# A nanobody against a fungal short-chain dehydrogenase

An arginine stood on a helix just beyond a glycine-rich loop, offering both a positive charge and a long aliphatic stem. It marked the binding site on a putative short-chain dehydrogenase reductase family protein from Sordariomycetes. All structures and binding outcomes described here were predictions, with no experimental measurements behind them.

Target sequence: MKKLVGMDITGYAFVTGGGSGIGRACCVAFAKEGARGLVVADINLGNAQETAALAKSAAAHPDFRAEAIQVDVSVEESVKSAVAHAVQYLGRIDYAVHSAGIPGGTFDPIAEASFVDFKHLMDVNVHGTFLVTSHVSAAMTTQELKQASATDPARGATRGAIVNMSSVSSYMAVPKMVQYTTCKHAIVGITKTAGE

Starting nanobody: QVQLQESGGGLVQSGGSLRLSCAASRNISDFYEMGWYRQAPGNQRELVASIMSWGLALYVDSVKGRFTISRDIAENTVYLQMNSLNPEDTAVYYCKGDGYGRLREVDYWGKGTQVTVSS

A model of the two together, with the target as the first chain:
């Protein structure tokens, strides 16, 4: 029952924000669903290492390997280095999930809002999303095409797929079970949108 | 001020069982993830098991099948049931909470409880 519908998750995953929360859950889900390799990226290297260990414990693929790296998604050189390392370690990136972010929303009146805090929020959540998407897309455009489904060739072939969990961050106001279910559905969505 | 207090450690023979408790000073639903870590002498502190706020339990390979993490929201307590203990499980066990929302996004740690497994 837990196999994603009509899709084989046998490739290589790169997850930012993978050291905790929904990013950690996504990492473990990739491993459980048959991914061959995983790079867990997070600002907190220790947390990323924990997730890599959890993913190895859950892995279904006999050749599964995982590595943790530190990344500050608000810093372009950090993102460039992390993506390059992931490609070198994995050989390719088939699935990318950008889950790094800090909570938005403040209840402070606008007259009392901190512009410094606002800029930091934008740096992480908006600029970070751009940087990760841009550099992962660049790496993916040079990869050989991969069949999205071994059992349904009509799903086409792809160089990879990117999911930005910031479009899912609106679920932070909903029960946290929804966050985990959303991660599993995002994995399905990655394979269905492949072939662009 | 968030406080986490571990209890339930002690001396046990190989093959035995122990149940650790981590009592929190506030509602444990305020933590996105809570977990158990351990540190043997001379080693770094390492993750053992964690539980997400929605109930998903995660385990490292060395304890999978032997340890069970659980929680009781009404009692503000997280548990670690440890079965089939062996001397390699000897360590100080720490409770950790990862704050979220109304809490600061920082790690909260307990003081630890000693578990000693004799051969």
């Amino acid at each position: 029952m837990k196999k994603l519908v009509g899709m084989d998750i046998t490739g290589y995953a790169f997850v930012t924000g993978g050291g905790s929360g929904i990013g950690r859950a996504c990492c473990v889900a990739f491993a459980k669903e048959g991914a061959r390799g995983l790079v867990v990226a997070d600002i907190n290297l220790g947390n990323a290492q924990e997730t890599a260990a959890l993913a190895k414990s859950a892995a279904a693929h006999p050749d599964f390997r995982a590595e943790a790296i530190q990344v500050d998604v608000s810093v372009e050189e950090s993102v460039k280095s992390a993506v390059a390392h992931a490609v070198q370690y994995l050989g390719r990136i088939d699935y990318a999930v950008h889950s790094a972010g800090i909570p938005g929303g403040t209840f402070d009146p606008i007259a009392e809002a901190s512009f410094v805090d606002f800029k930091h929020l934008m740096d992480v959540n908006v600029h970070g999303t751009f940087l990760v998407t841009s550099h992962v897309s660049a790496a993916m455009t040079t990869q050989e095409l991969k069949q999205a489904s071994a059992t349904d060739p009509a799903r086409g072939a792809t160089r990879g797929a990117i999911v930005n969990m910031s479009s899912v961050s609106s679920y932070m106001a909903v029960p946290k079970m929804v966050q985990y279910t959303t991660c599993k559905h995002a994995i399905v969505g990655i394979t269905k949108t492949a072939g662009e | 001020q968030v406080q986490l207090q571990e209890s339930g450690g002690g001396l046990v023979q190989s093959g035995g069982s122990l149940r650790l408790s981590c009592a929190a000073s506030r509602n444990i639903s305020d933590f996105y993830e809570m977990g158990w870590y351990r540190q043997a002498p001379g080693n770094q502190r390492e993750l053992v098991a964690s539980i997400m706020s929605w109930g998903l339990a995660l385990y490292v390979d060395s304890v999978k099948g032997r340890f069970t993490i659980s929680r009781d929201i009404a009692e503000n307590t997280v548990y670690l049931q440890m079965n089939s203990l062996n001397p390699e499980d000897t360590a100080v066990y720490y409770c950790k909470g990862d704050g979220y929302g109304r809490l600061r996004e920082v790690d909260y740690w307990g003081k630890g409880t000693q578990v000693t497994v004799s051969s």

Numbering is sequential along each chain, rather than by an antibody scheme. The arginine was target R24. Each mutant was made from the best design so far, called the parent sequence, and compared with it.

## L56F

Binder L56, in CDR2, rested against target Y180. The L56F mutant's predicted binding fell far below that of the parent sequence, which was retained. No reliable pose emerged, so its contacts were unknown. The larger, rigid ring may have fitted poorly where leucine had lain.

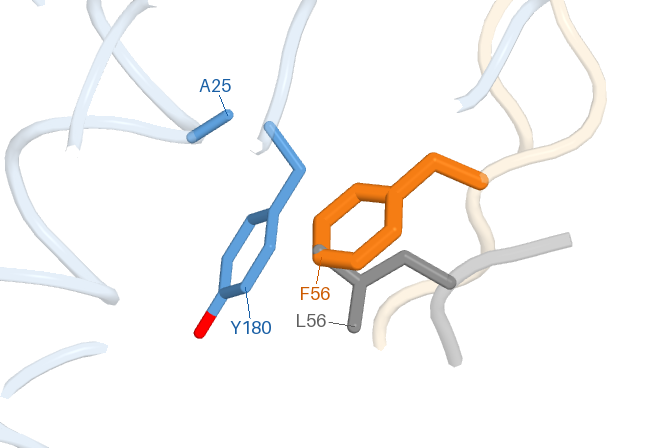
L56F near target A25 and Y180, with the old side chain gray, the new one orange and target residues blue. Here and below, any dashes link polar atoms that lie close in one sampled model; only those that persist from model to model count as bonds in the text.

## L103F

Binder L103, in CDR3, had no persistent contact with the target. L103F improved predicted binding and was carried forward. The phenylalanine lay against target G104, G105, D117 and L121, although binder Y32 lost its contact with target Q179. Glycines leave backbone exposed, and a flat ring probably covered that surface while reaching the nonpolar L121.

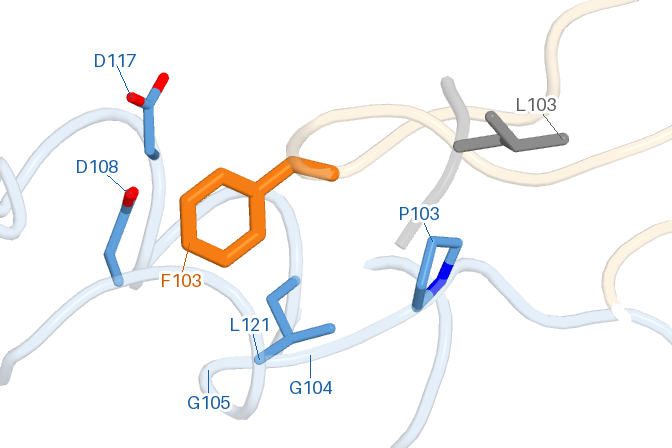
L103F with target G104, G105, D117 and L121, the old binder overlaid on the new pose.

## E33N

Binder E33, in CDR1, lay against target R24, formed a salt bridge with it and hydrogen-bonded to the backbone of target G21. Carrying E33N, the binder was severely impaired in modelled binding, and the substitution was dropped. Its pose was uncertain. Shorter and neutral, asparagine presumably could not replace both the reach and the charge of glutamate.

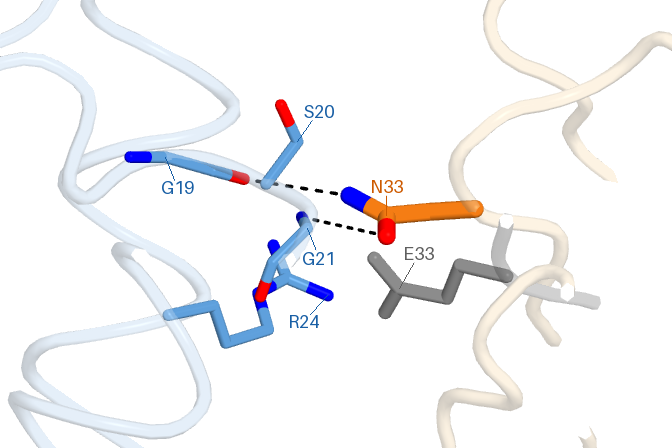
E33N beside target S20, G21 and R24.

## Y32N and W54Y

Binder Y32, in CDR1, touched target G21, while W54, in CDR2, contacted target I22, A25 and Y180. The paired substitutions Y32N and W54Y registered a large predicted loss of affinity and were discarded. N32 found no lasting partner, Y54 lay against target K176, M177, Q179 and Y180, and binder E33 lost its backbone hydrogen bond. Withdrawal from target G21, I22 and A25 was a plausible cause, but neither substitution could be blamed individually.

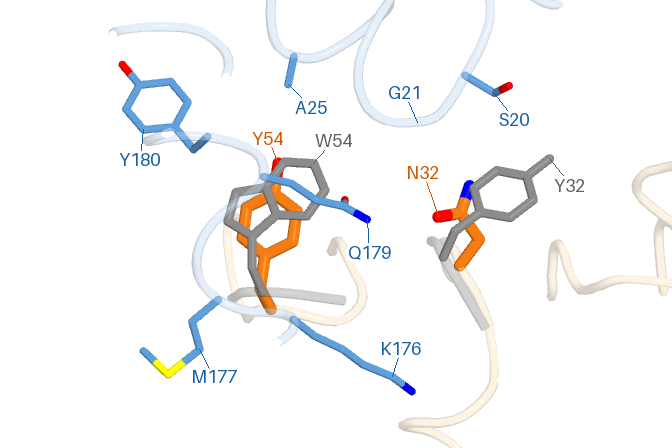
Y32N and W54Y among target G21, A25, K176, Q179 and Y180.

## Y59S

Binder Y59, in CDR2, only grazed target L54 and S57. The Y59S mutant was predicted to underperform the parent sequence and was set aside. Serine grazed the same residues, while binder R102, over in CDR3, lost a salt bridge to target D108. Local contacts did not explain the result; the tyrosine may have supported the nanobody's own structure.

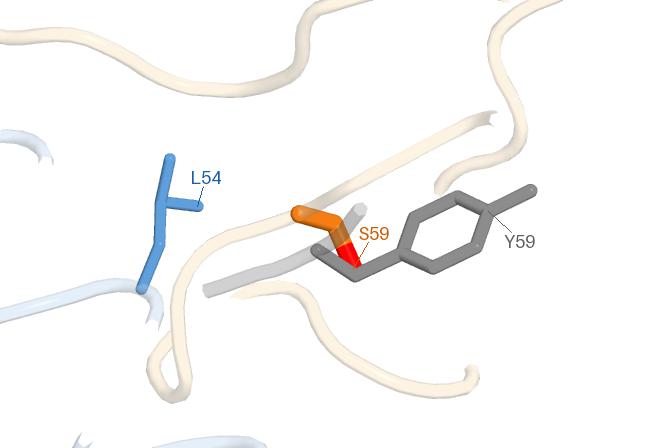
Y59S near target L54.

## W54F and R102G

Binder W54 contacted target I22, A25 and Y180, and R102 paired with target D108. Together, W54F and R102G greatly weakened computed binding, and neither was kept. The mutant could not be placed with confidence. A smaller ring, a missing charge or a more flexible CDR3 could each have contributed.

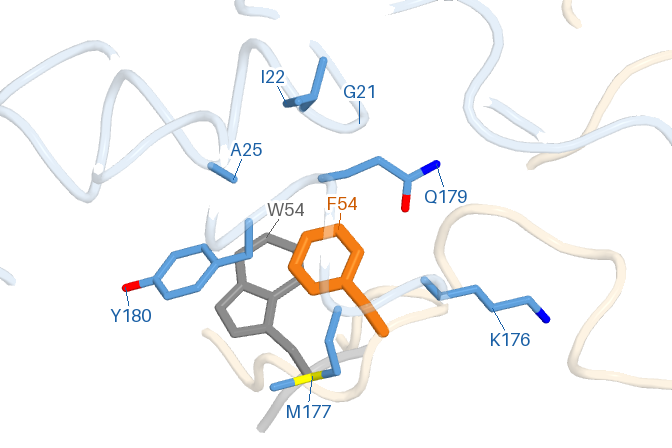
W54F among target I22, A25, K176 and Y180.

## L58W

Binder L58, in CDR2, nestled among target R24, V28 and L54. With L58W, the binder was expected to bind far more weakly, so leucine stayed. No dependable pose was obtained. The patch between these helical side chains probably had room for a leucine but not an indole.

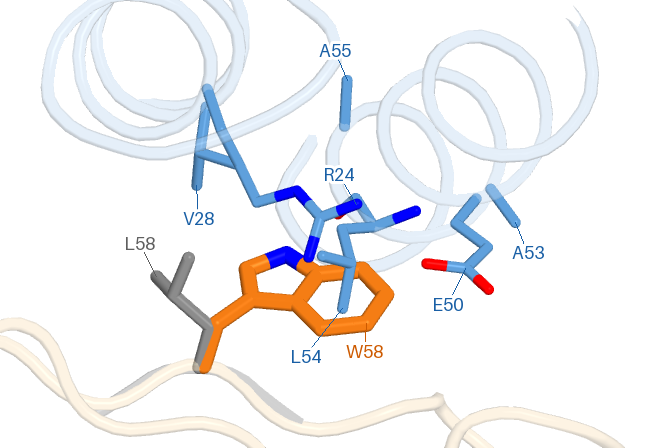
L58W near target R24, V28 and L54, the mutant overlaid on the earlier pose.

## E33I and Y100H

Binder E33 engaged target R24 and the G21 backbone, while Y100, in CDR3, leaned on target P103. E33I with Y100H signalled a steep drop in predicted affinity, and the pair was rejected. The binding geometry was unresolved. Isoleucine could supply neither of glutamate's polar bonds, consistent with the E33N result, but the histidine's share remained unknown.

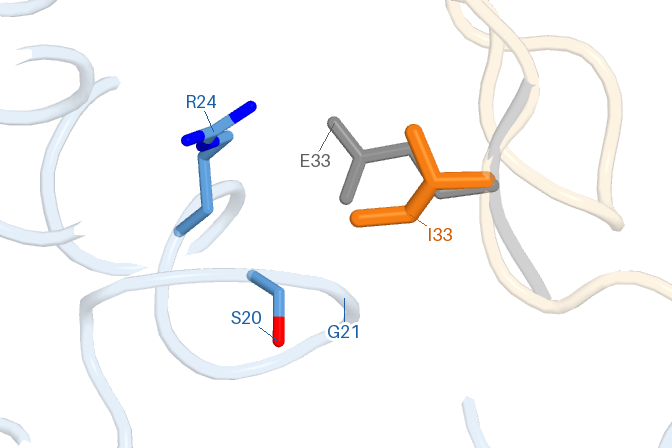
E33I beside target G21 and R24, the mutant overlaid on the earlier pose.

## Y100N and R102S

Binder Y100 lay on target P103, and R102 formed its salt bridge with target D108. In modelled binding, the Y100N/R102S mutant trailed the parent sequence, which stood. N100 merely brushed target P103, and S102 brushed I102 and P103. Binder W54 gained contacts with target K176 and Q179, and F103 exchanged target G104 for I102. These shifts apparently did not offset losing the ring against proline, the ion pair, or both.

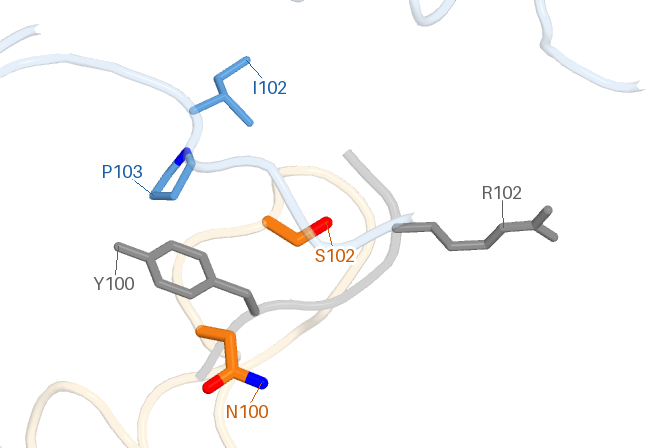
Y100N and R102S near target I102 and P103, the old binder overlaid on the new pose.

## G101R

Binder G101, in CDR3, made only glancing contact with target P103. G101R strengthened predicted binding and entered the parent sequence. The arginine itself scarcely reached target T106. However, binder Y100 gained contact with target I102 and a hydrogen bond to the backbone of target G101, while binder R104 settled against target H120. Replacing a flexible glycine may have helped position its neighbors.

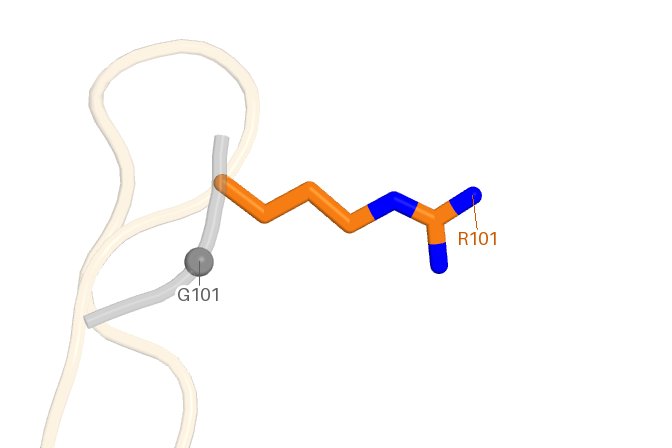
G101R, with no target residue close enough to be drawn.

## E105K and D107S

In CDR3, binder E105 sat near the like charge of target D42, and D107 had no regular target partner. Carrying E105K and D107S, the binder improved in computed binding, and both were adopted. K105 hydrogen-bonded to target S20, S107 remained unengaged, and binder Y100 lost its backbone hydrogen bond. Relief of charge repulsion was a likely explanation, although the two substitutions were never tested apart.

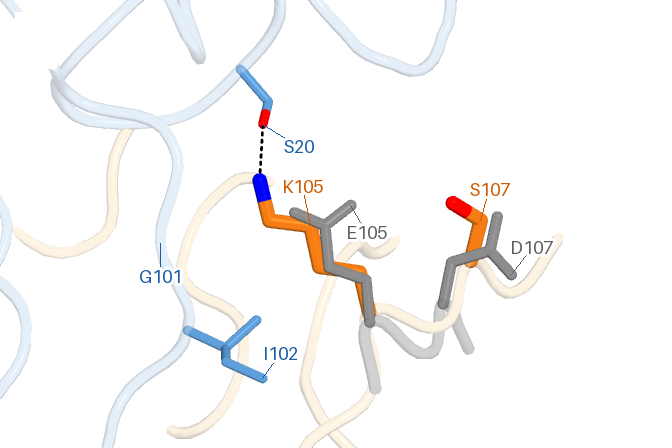
E105K and D107S with target S20, G101 and I102.

## R101P

Binder R101 by then had no sustained target contact. R101P brought a predicted loss of affinity, so arginine was retained. Proline was equally unengaged, yet binder Y100 regained its hydrogen bond to the target G101 backbone, and F103 gained target I102. The contacts did not account for the loss. Arginine may have allowed a loop shape that neither flexible glycine nor constrained proline favored.

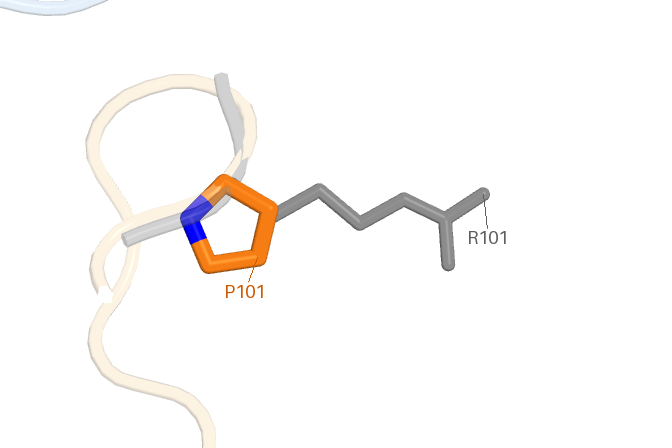
R101P, with no target residue near enough to be shown.

## E33T and S50D

Binder E33 still held target R24 and the G21 backbone, while S50, in CDR2, just skimmed R24. The E33T/S50D mutant's expected binding was far poorer than that of the parent sequence, and it went no further. D50 formed a salt bridge with target R24, but T33 hardly touched target G21, and binder Y32 lost that contact. A relocated acid seemed unable to replace a glutamate linking arginine and backbone, though D50 may have carried its own cost.

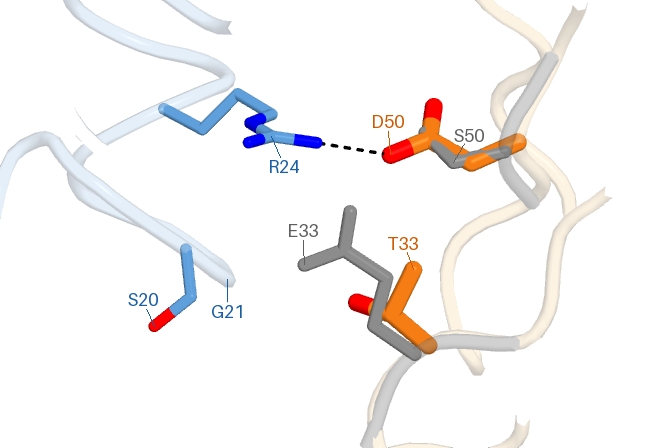
E33T and S50D around target S20, G21 and R24.

## Y32W

Binder Y32 rested on target G21. Y32W sharply weakened predicted binding and was not kept. The tryptophan lay against target P103 and Q179 instead. Binder Y59 gained a backbone hydrogen bond to target S57, but D61 lost its bond to that serine, and F103 lost target G104. Like N32 earlier, W32 gave up the G21 contact, suggesting that tyrosine was well sized for it.

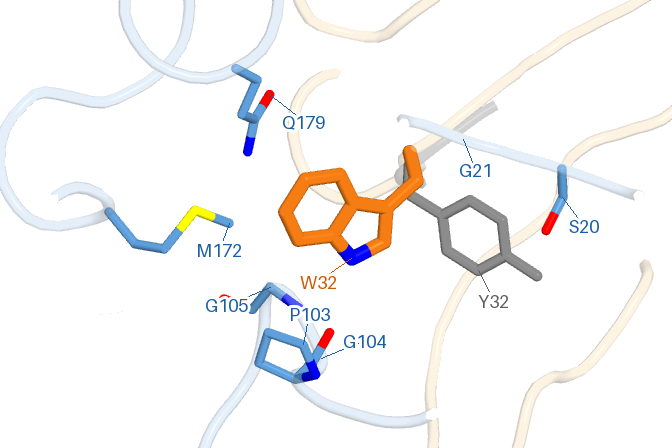
Y32W among target G21, P103 and Q179.

## R102N

Binder R102, no longer paired with target D108, made only marginal contact with target D117. With R102N, modelled binding was essentially unchanged, and the parent sequence was retained. Asparagine touched D117 just as lightly, so the arginine probably contributed little in this version of the loop.

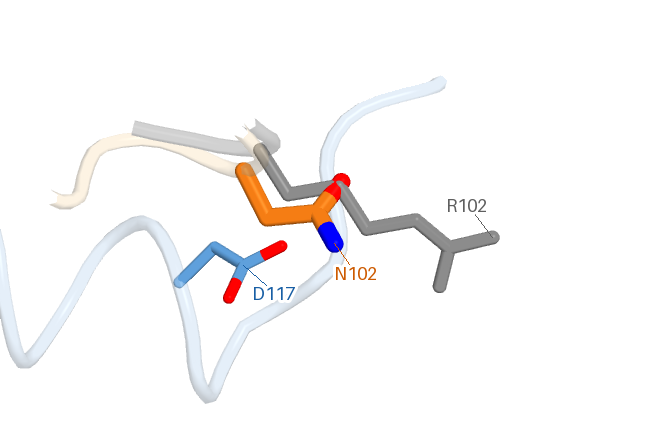
R102N near target D117.

## What the target wanted from a binder

The best design combined L103F, G101R, E105K and D107S, all in CDR3. It had a confidently modelled interface and was predicted to bind far better than the starting nanobody.

Final nanobody: QVQLQESGGGLVQSGGSLRLSCAASRNISDFYEMGWYRQAPGNQRELVASIMSWGLALYVDSVKGRFTISRDIAENTVYLQMNSLNPEDTAVYYCKGDGYRRFRKVSYWGKGTQVTVSS

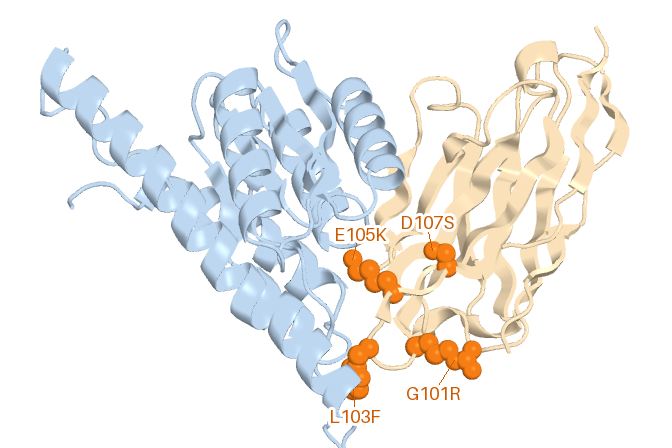
The final complex, with the target pale blue, the binder pale orange and the substituted side chains as orange spheres.

The predictions favored a glutamate at binder position 33, linking target R24 to the G21 backbone. Around it, they favored Y32 on target G21, W54 against target I22 and A25, and compact leucines at binder positions 56 and 58. Binder Y59 was also preferred despite its sparse contacts. Framework contacts, never varied, completed this face: binder Y37 and L47 met target E50, while D61 and K64 bonded to target S57.

In CDR3, the predictions favored an aromatic ring at 103, against target G104, D117 and L121, and arginine over glycine or proline at 101. K105, bonded to target S20, was favored together with S107. Binder Y100 covered target I102 and P103, and R104 formed a salt bridge with target D117, while position 102 tolerated asparagine.

The changes to avoid, by these predictions, were neutralizing binder position 33, enlarging 32, 56 or 58, and probably shrinking the rings at 54 and 100 or placing an acid near target D42.